The target is a DUF2384 domain-containing protein from Flavobacteriaceae.

Target sequence: MKSAPKSYPIATKLPDQVNEAAVLSYLSTETVTIFSLDTLREMALFNEAVIADWLNVNVKTLRNYKNKNTVIKDHVQEKIVLLLSLFKHGKQVFGDYKAFSTWLETNNFFFDNKAPVSFLTTFSGVLFTDDRLTALEYGDNV

Starting nanobody, numbered sequentially along the chain: QVQLQESGGGLVQAGGSLRLSCAASGSISSSDIMGWYRQAPGKQREFVAISPGSTTSYAGSVKGRFTISRDNAKNTVYLQMNSLEPEDTAVYYCNVITGSAMYWGQGTQVTVSA

Computed backbone of the complex, before any changes:
């Protein structure tokens, strides 16, 4: 039996734009939960250490979010939404989350010959990565 | 600027094999990403396989049956397609992603008969 491409129901509600205004608009009507975080882990295909680094928390803190009583701080919620929106856009551009993750791990001239994955630790790095996705999206098709 | 030419498509019976090639010309480097996508009639273009080498990735529907490989000396990427099924029928497109842009070939038709 062939595997179907993975889809995520939350993706239909995620912002189409990767920016602060879109994140804040999303959070005005939606709540970030452990389900949102688990979706990011599945989309990103990266280990907990990488995800924790993106969220600027240690791995212990990341694991504690599984506890029903643990409140995810606002700035972590915002970063989770921003990253989910980035992956939504990456899926659109590459057609697959694995293909996008491959690109994130590949050294890139515009990322100082480093992999884009290492730039996702900051809000600005995510925005820059998204700008590069848009540039790829509108490149020449010969 | 990068130009791409696919070849190797054709008609094959279910269970058969084909090898697609895509020659890239122009400003391309061994660090650029090359890949394959396909589009069946009436469907959206879908991901098949992408390389750079050590982080090669495949769509779930083709994993274990298709193999992407690359000859950097010839700037050519290959797609070895084994155990072909009628559902694999599509136009197959080569793709190159450089630091600045994404480039597409014109496509090669693969038709798998029952």
């Amino acid at each position: 039996m062939k595997s179907a491409p993975k889809s995520y129901p939350i993706a239909t509600k995620l912002p189409d734009q990767v920016n602060e205004a879109a994140v804040l608009s999303y959070l005005s009507t939606e709540t970030v939960t452990i389900f949102s975080l688990d979706t990011l882990r599945e989309m990103a295909l990266f280990n907990e250490a990488v995800i924790a680094d993106w969220l600027n928390v240690n791995v212990k803190t990341l694991r504690n979010y599984k506890n029903k009583n643990t409140v995810i701080k606002d700035h972590v919620q915002e970063k989770i939404v921003l990253l989910l929106s980035l992956f939504k856009h990456g899926k659109q551009v590459f057609g697959d989350y694995k293909a996008f993750s491959t690109w994130l791990e590949t050294n890139n001239f515009f990322f100082d010959n480093k992999a884009p994955v290492s730039f996702l630790t900051t809000f600005s790095g995510v925005l820059f990565t998204d700008d590069r996705l848009t540039a790829l999206e509108y490149g020449d098709n010969v | 600027q990068v130009q791409l030419q696919e070849s190797g498509g054709g008609l094959v019976q279910a269970g058969g094999s084909l090898r697609l090639s895509c020659a890239a010309s122009g400003s391309i480097s061994s660090s650029d990403i090359m890949g394959w996508y396909r589009q069946a009639p009436g469907k959206q273009r879908e991901f098949v396989a992408i390389s750079p080498g050590s982080t090669t990735s495949y769509a779930g529907s083709v994993k274990g049956r298709f193999t992407i490989s690359r000859d950097n000396a010839k700037n050519t990427v290959y797609l070895q397609m084994n155990s072909l099924e009628p559902e694999d029928t599509a136009v197959y497109y080569c793709n190159v992603i450089t630091g600045s842009a994404m480039y597409w070939g014109q496509g090669t038709q693969v038709t798998v008969s029952a």

All the structures and outcomes that follow are computed predictions, with nothing measured.

We begin with T55R, in the binder's CDR2, which ranks level with the starting design. The threonine has no steady contact, while the longer arginine forms a salt bridge with the target's E105 and a hydrogen bond to its L45 backbone. The binder's A101 also settles against the target's G139. These additions bring no net benefit, perhaps because exposed polar groups are already well satisfied by water, and we keep T55.

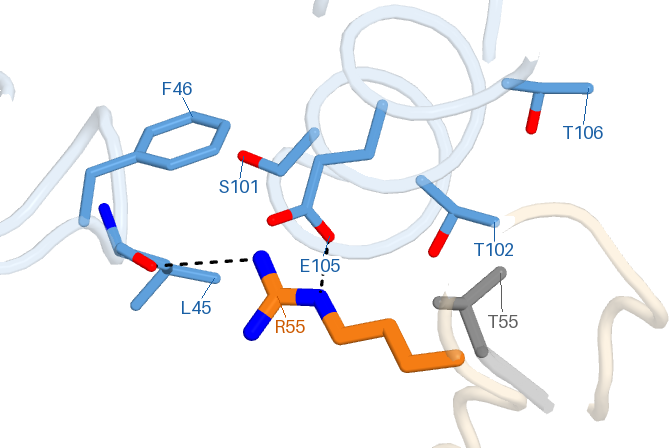
T55R near the target's L45 and E105, with the old side chain in gray, the new one in orange and target residues in blue. Each close-up shows one of several predicted models, with close polar atoms joined by dashes; the text counts only contacts that most of the models share.

The next variant combines I33L in CDR1 with S57T in CDR2, and it is predicted to stabilize the complex. Leucine packs on the target's W103 and T106, as isoleucine did. Threonine keeps serine's packing on the target's K98 and adds a hydrogen bond to its T102, possibly because the branched side chain holds the hydroxyl in a useful orientation. We cannot divide the credit between the substitutions. Both are carried forward, making this the best design so far.

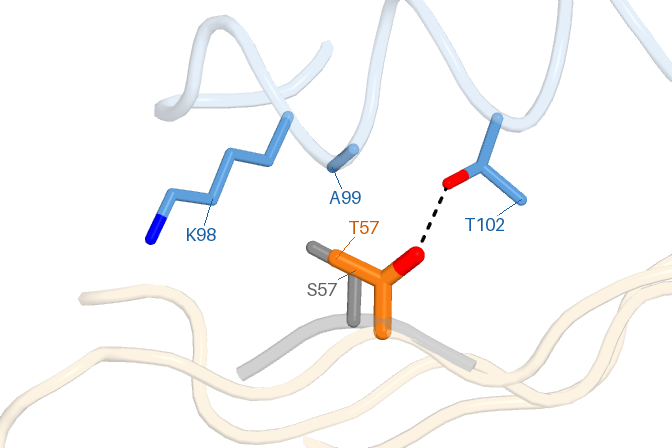
S57T with the target's K98, A99 and T102.

Now take G53D in CDR2 with Y103F in CDR3. The pair is predicted to be tolerated. Binder position 53 has no steady contact as glycine or aspartate, and removing the hydroxyl at 103 loses only a faint touch on the target's N141. Both seem peripheral to the interface, and neither substitution is kept.

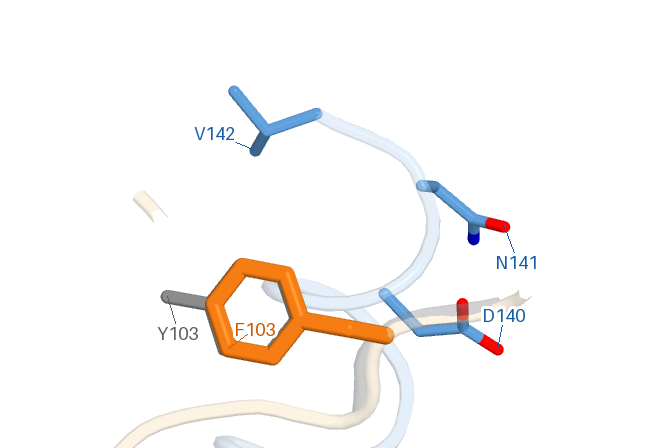
Y103F beside the target's D140, N141 and V142.

M102A, in CDR3, is predicted to be severely damaging. The methionine lies on V93, F94 and L136, a hydrophobic patch on the target's helices. With alanine, the model finds no reliable binding arrangement. A lone methyl group is probably too short to cover that patch, so methionine stays.

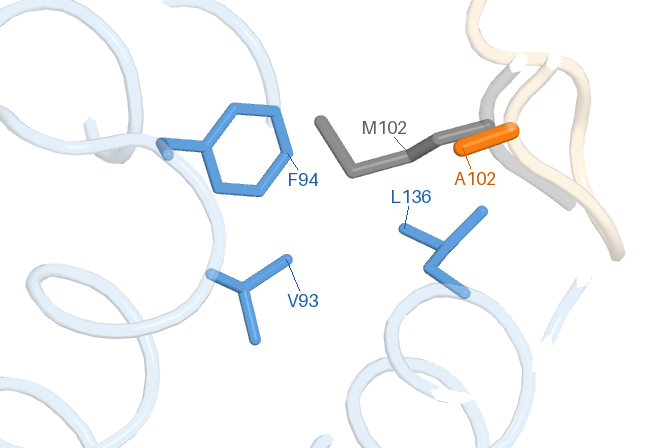
M102A at the target's V93, F94 and L136.

Back in CDR2, P52H ranks lower than the best design so far. Proline rests on the target's T102, whereas histidine packs on its T106 instead. The compact proline ring may fit this spot better, or it may help hold the loop's shape. We keep the proline.

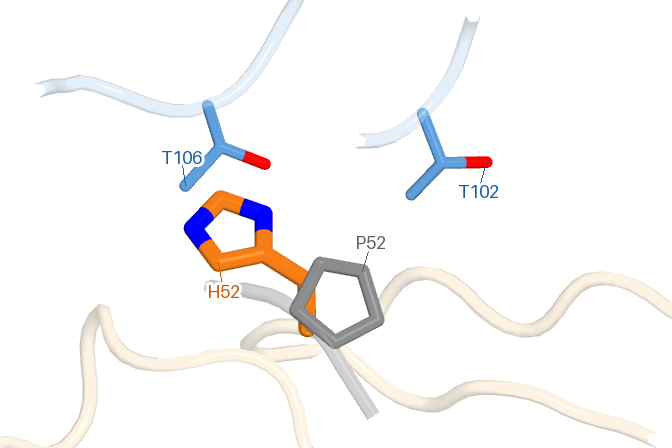
P52H with the target's T102 and T106.

Our next variant pairs L33Y in CDR1 with I97H in CDR3, for a large predicted loss. The leucine packs on the target's W103 and T106, and the isoleucine on its F94 and L136. Replacing both with more polar rings leaves the binder without a dependable placement. Bulk or polarity at either site could be responsible, and the pair is dropped.

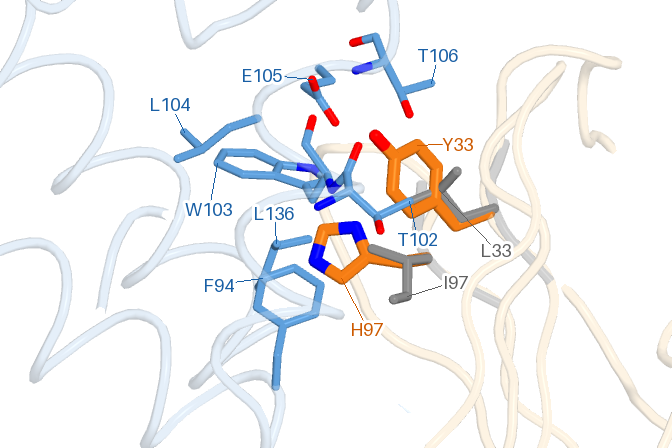
L33Y and I97H, laid onto the earlier design's pose, near the target's F94, W103, T106 and L136.

I97Y, on its own, is predicted to destabilize the complex greatly. Isoleucine's packing on the target's F94 and L136 gives way to an uncertain docking. This time we can assign the effect to one position, and the likely reason is that a space suited to a branched aliphatic side chain cannot take a broad ring. Isoleucine remains.

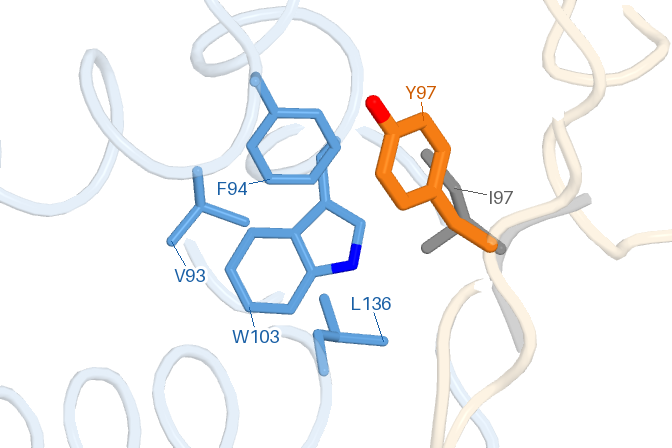
I97Y among the target's V93, F94, W103 and L136.

Consider T57F in CDR2 together with M102L in CDR3. This variant is far inferior by the score and has no convincing bound structure. Phenylalanine lacks the hydroxyl that bonds to the target's T102, and leucine is shorter and less flexible than the methionine lying on its V93, F94 and L136. Either could spoil the fit, so we cannot say that leucine alone would fail. Neither is kept.

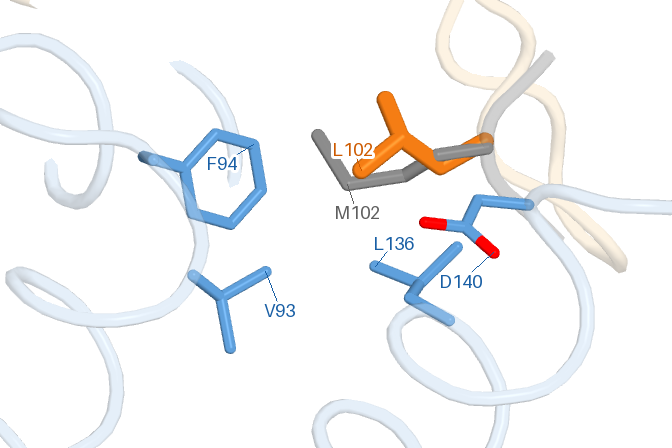
M102L with the target's V93, F94 and L136.

With S100M, in CDR3, the ranking is essentially unchanged. Serine only brushes the target's F110, R132, A135 and L136, while methionine packs on F110. A hydrophobic chain suits that aromatic neighbor, but the contact apparently adds little, and we stay with serine.

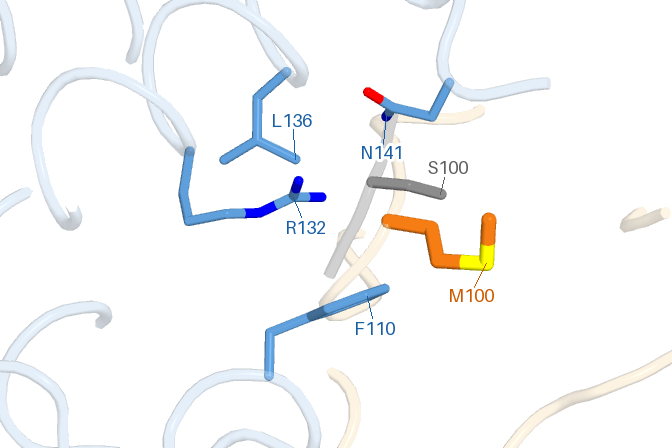
S100M near the target's F110, R132 and L136.

One residue earlier, G99T is predicted to be tolerated. Glycine's backbone forms a hydrogen bond to the target's R132, and threonine exchanges that for packing on N108 and F110 in a target loop. It looks like an even trade, and glycine is retained.

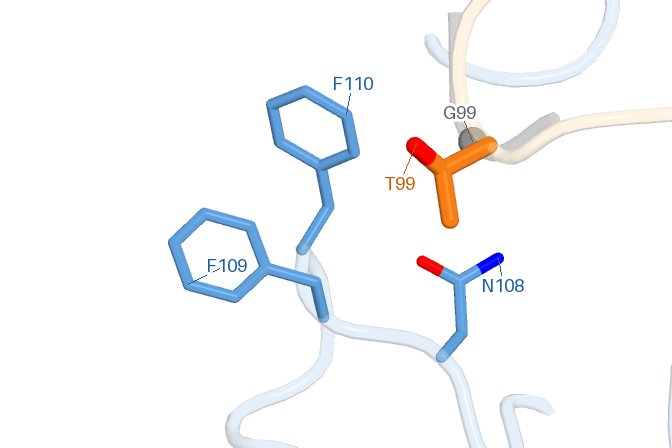
G99T beside the target's N108, F109 and F110.

Next come T57I in CDR2 and I97L in CDR3, which together rank far lower. Isoleucine at 57 keeps threonine's branching but cannot make its hydrogen bond to the target's T102. Leucine at 97 moves the branch point of the side chain facing the target's F94 and L136. The changes look modest, yet the model can no longer place the binder with confidence. We cannot tell which matters more, and both are discarded.

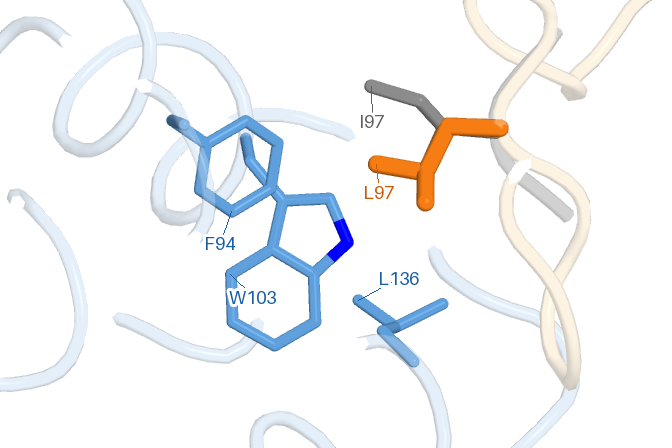
I97L with the target's F94, W103 and L136.

G99P with A101G, both in CDR3, gives neither a predicted gain nor a loss. Proline retains the backbone hydrogen bond to the target's R132 and packs on its N108, F109 and F110. Alanine at 101 grazes the target's L136 and G139, and glycine grazes only L136. Meanwhile, the binder's M102 loses its packing on the target's V93 and F94, so new contacts along this loop may be offsetting lost ones. The pair is not carried forward.

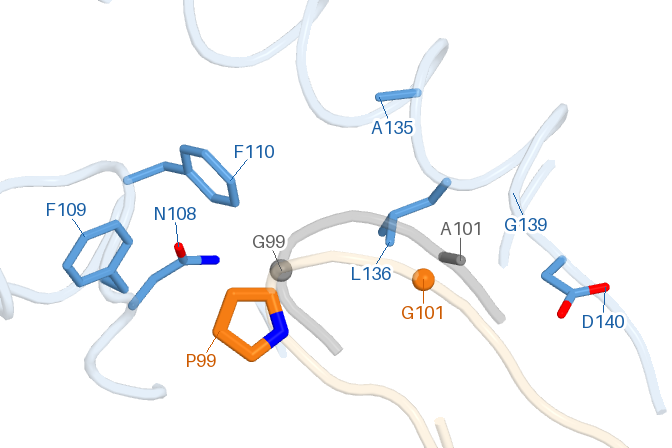
G99P and A101G with the target's N108, F109, F110, L136 and G139.

Y103W, at the end of CDR3, ranks about the same as the best design so far. Tyrosine's light touch on the target's N141 disappears, and tryptophan finds no steady partner. As with phenylalanine, the choice of ring here seems to matter little. Tyrosine stays.

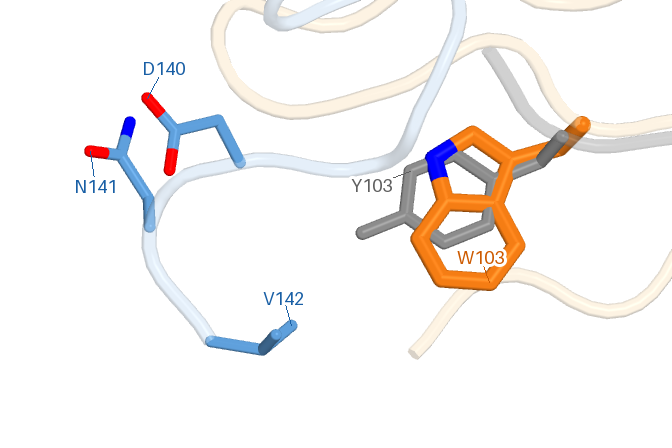
Y103W near the target's D140, N141 and V142.

Staying in CDR3, we combine S100W and M102Y, and the variant is predicted to be highly damaging. Large rings replace a serine that skims the target's F110 and R132 and the methionine on its V93, F94 and L136. No reliable complex emerges. Crowding is plausible, and every variant so far that replaces the binder's M102 has fared badly, although tryptophan may share the blame. We keep neither.

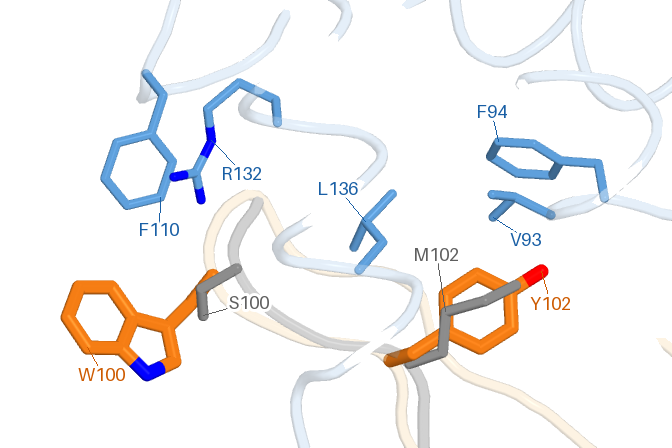
S100W and M102Y with the target's V93, F94, F110, R132 and L136.

S31I, in CDR1, is predicted to be strongly advantageous. Serine makes only a glancing contact with the target's T106, and isoleucine has no steady contact at all. Elsewhere, the binder's Y58 gains a backbone hydrogen bond to the target's K98. The contacts at 31 do not explain the result, though an indirect effect on the loop's shape or the binder's seating is possible. With I31 carried forward, this becomes the best design so far.

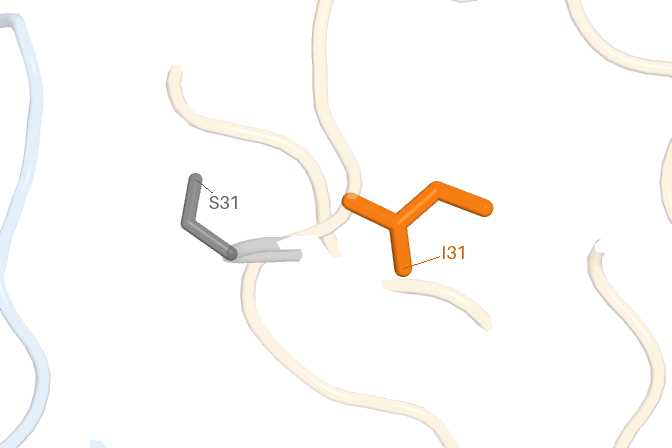
S31I, with the old binder laid onto the new pose and no target residue close enough to be drawn.

On that background, Y58N in CDR2 with G99D in CDR3 ranks far lower, and the docking becomes uncertain. Y58 bonds to the target's K98 through the backbone, which asparagine could also do, but its ring may help position that backbone. G99 now lightly touches the target's N108, F110 and R132. Since threonine and proline were tolerated there earlier, any trouble from aspartate might come from its charge. The two effects cannot be separated, and both substitutions are dropped.

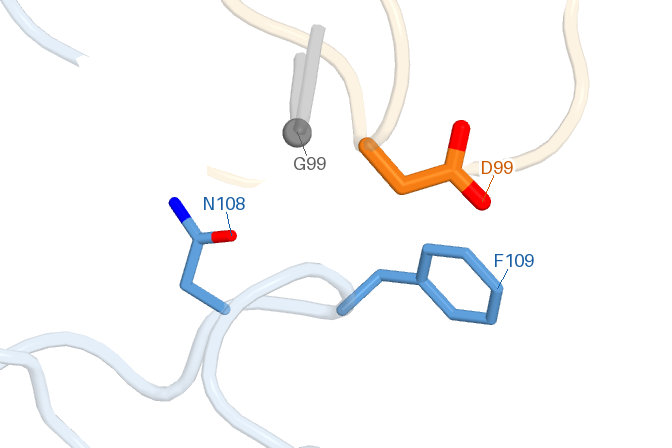
G99D, laid onto the earlier design's pose, near the target's N108 and F109.

T57R, in CDR2, brings a large predicted loss. Threonine packs on the target's K98 and hydrogen bonds to its T102, while the arginine variant has no trustworthy bound arrangement. A long side chain probably fits poorly this close to the helix, and its positive charge beside the target's lysine may add to the problem. Threonine stays.

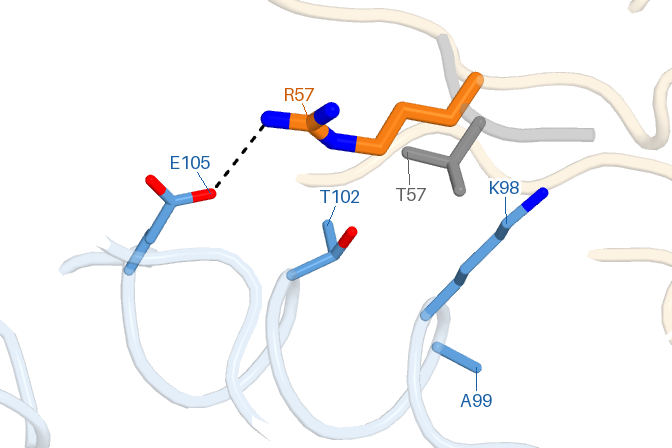
T57R with the target's K98, A99, T102 and E105.

Now T57Q in CDR2 is paired with A101F in CDR3, and the variant is inferior by the score. Glutamine only grazes the target's K98 and T102, giving up threonine's packing and hydrogen bond. Phenylalanine packs on the target's G139, which alanine merely brushed, and the binder's S100 gains hydrogen bonds to the target's R132 and L136. However, the framework residues S61, R65 and E85 lose their contacts with the target's K2, including the E85 salt bridge. The binder may have shifted, with losses outweighing gains, though neither substitution is isolated. We keep neither.

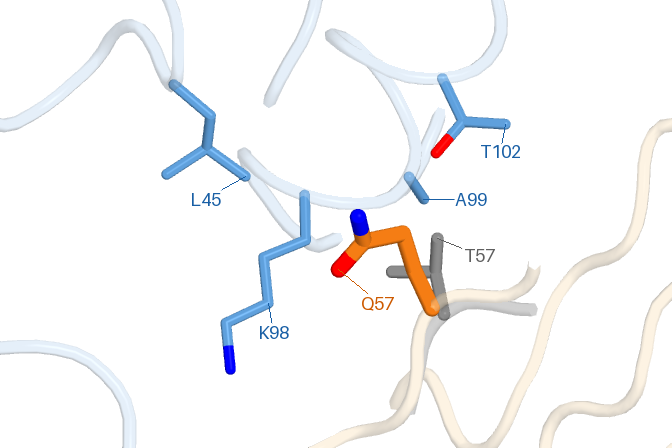
T57Q near the target's K98, A99 and T102.

The best design overall therefore carries S31I, I33L and S57T. It ranks far higher than the start, and its interface is predicted with confidence.

Final sequence: QVQLQESGGGLVQAGGSLRLSCAASGSISSIDLMGWYRQAPGKQREFVAISPGSTTTYAGSVKGRFTISRDNAKNTVYLQMNSLEPEDTAVYYCNVITGSAMYWGQGTQVTVSA

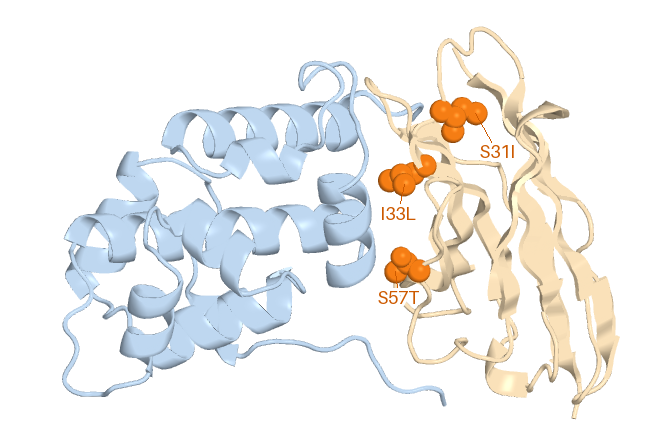
The final complex, with the target in pale blue, the binder in pale orange and the side chains that differ from the start as orange spheres.

So what does this target want? The predictions favor well-fitted hydrophobic side chains against its helical patch of V93, F94 and L136, supplied by the binder's I97 and M102. Along the target's K98 to T106, they favor an aliphatic residue at binder position 33, a compact proline at 52 and a small hydroxyl-bearing residue at 57, with threonine bonding to the target's T102. Isoleucine at binder position 31 is strongly favored, for reasons that remain unclear.

The modelled interface also includes residues never varied alone. The binder's Y37 meets the target's F94, its F47 and I50 pack on the target's A99, and its Y58 backbone bonds to the target's K98. In the binder's framework, E85 pairs with the target's K2 and W104 with the target's D140.

The predictions argue against tyrosine at binder position 97, alanine at 102, histidine at 52 and arginine at 57, and every other replacement of I97, M102 or T57 was part of a variant that ranked lower. Binder positions 53, 55, 99, 100, 101 and 103 each accept some change, but extra contacts at these edges bring no predicted gain.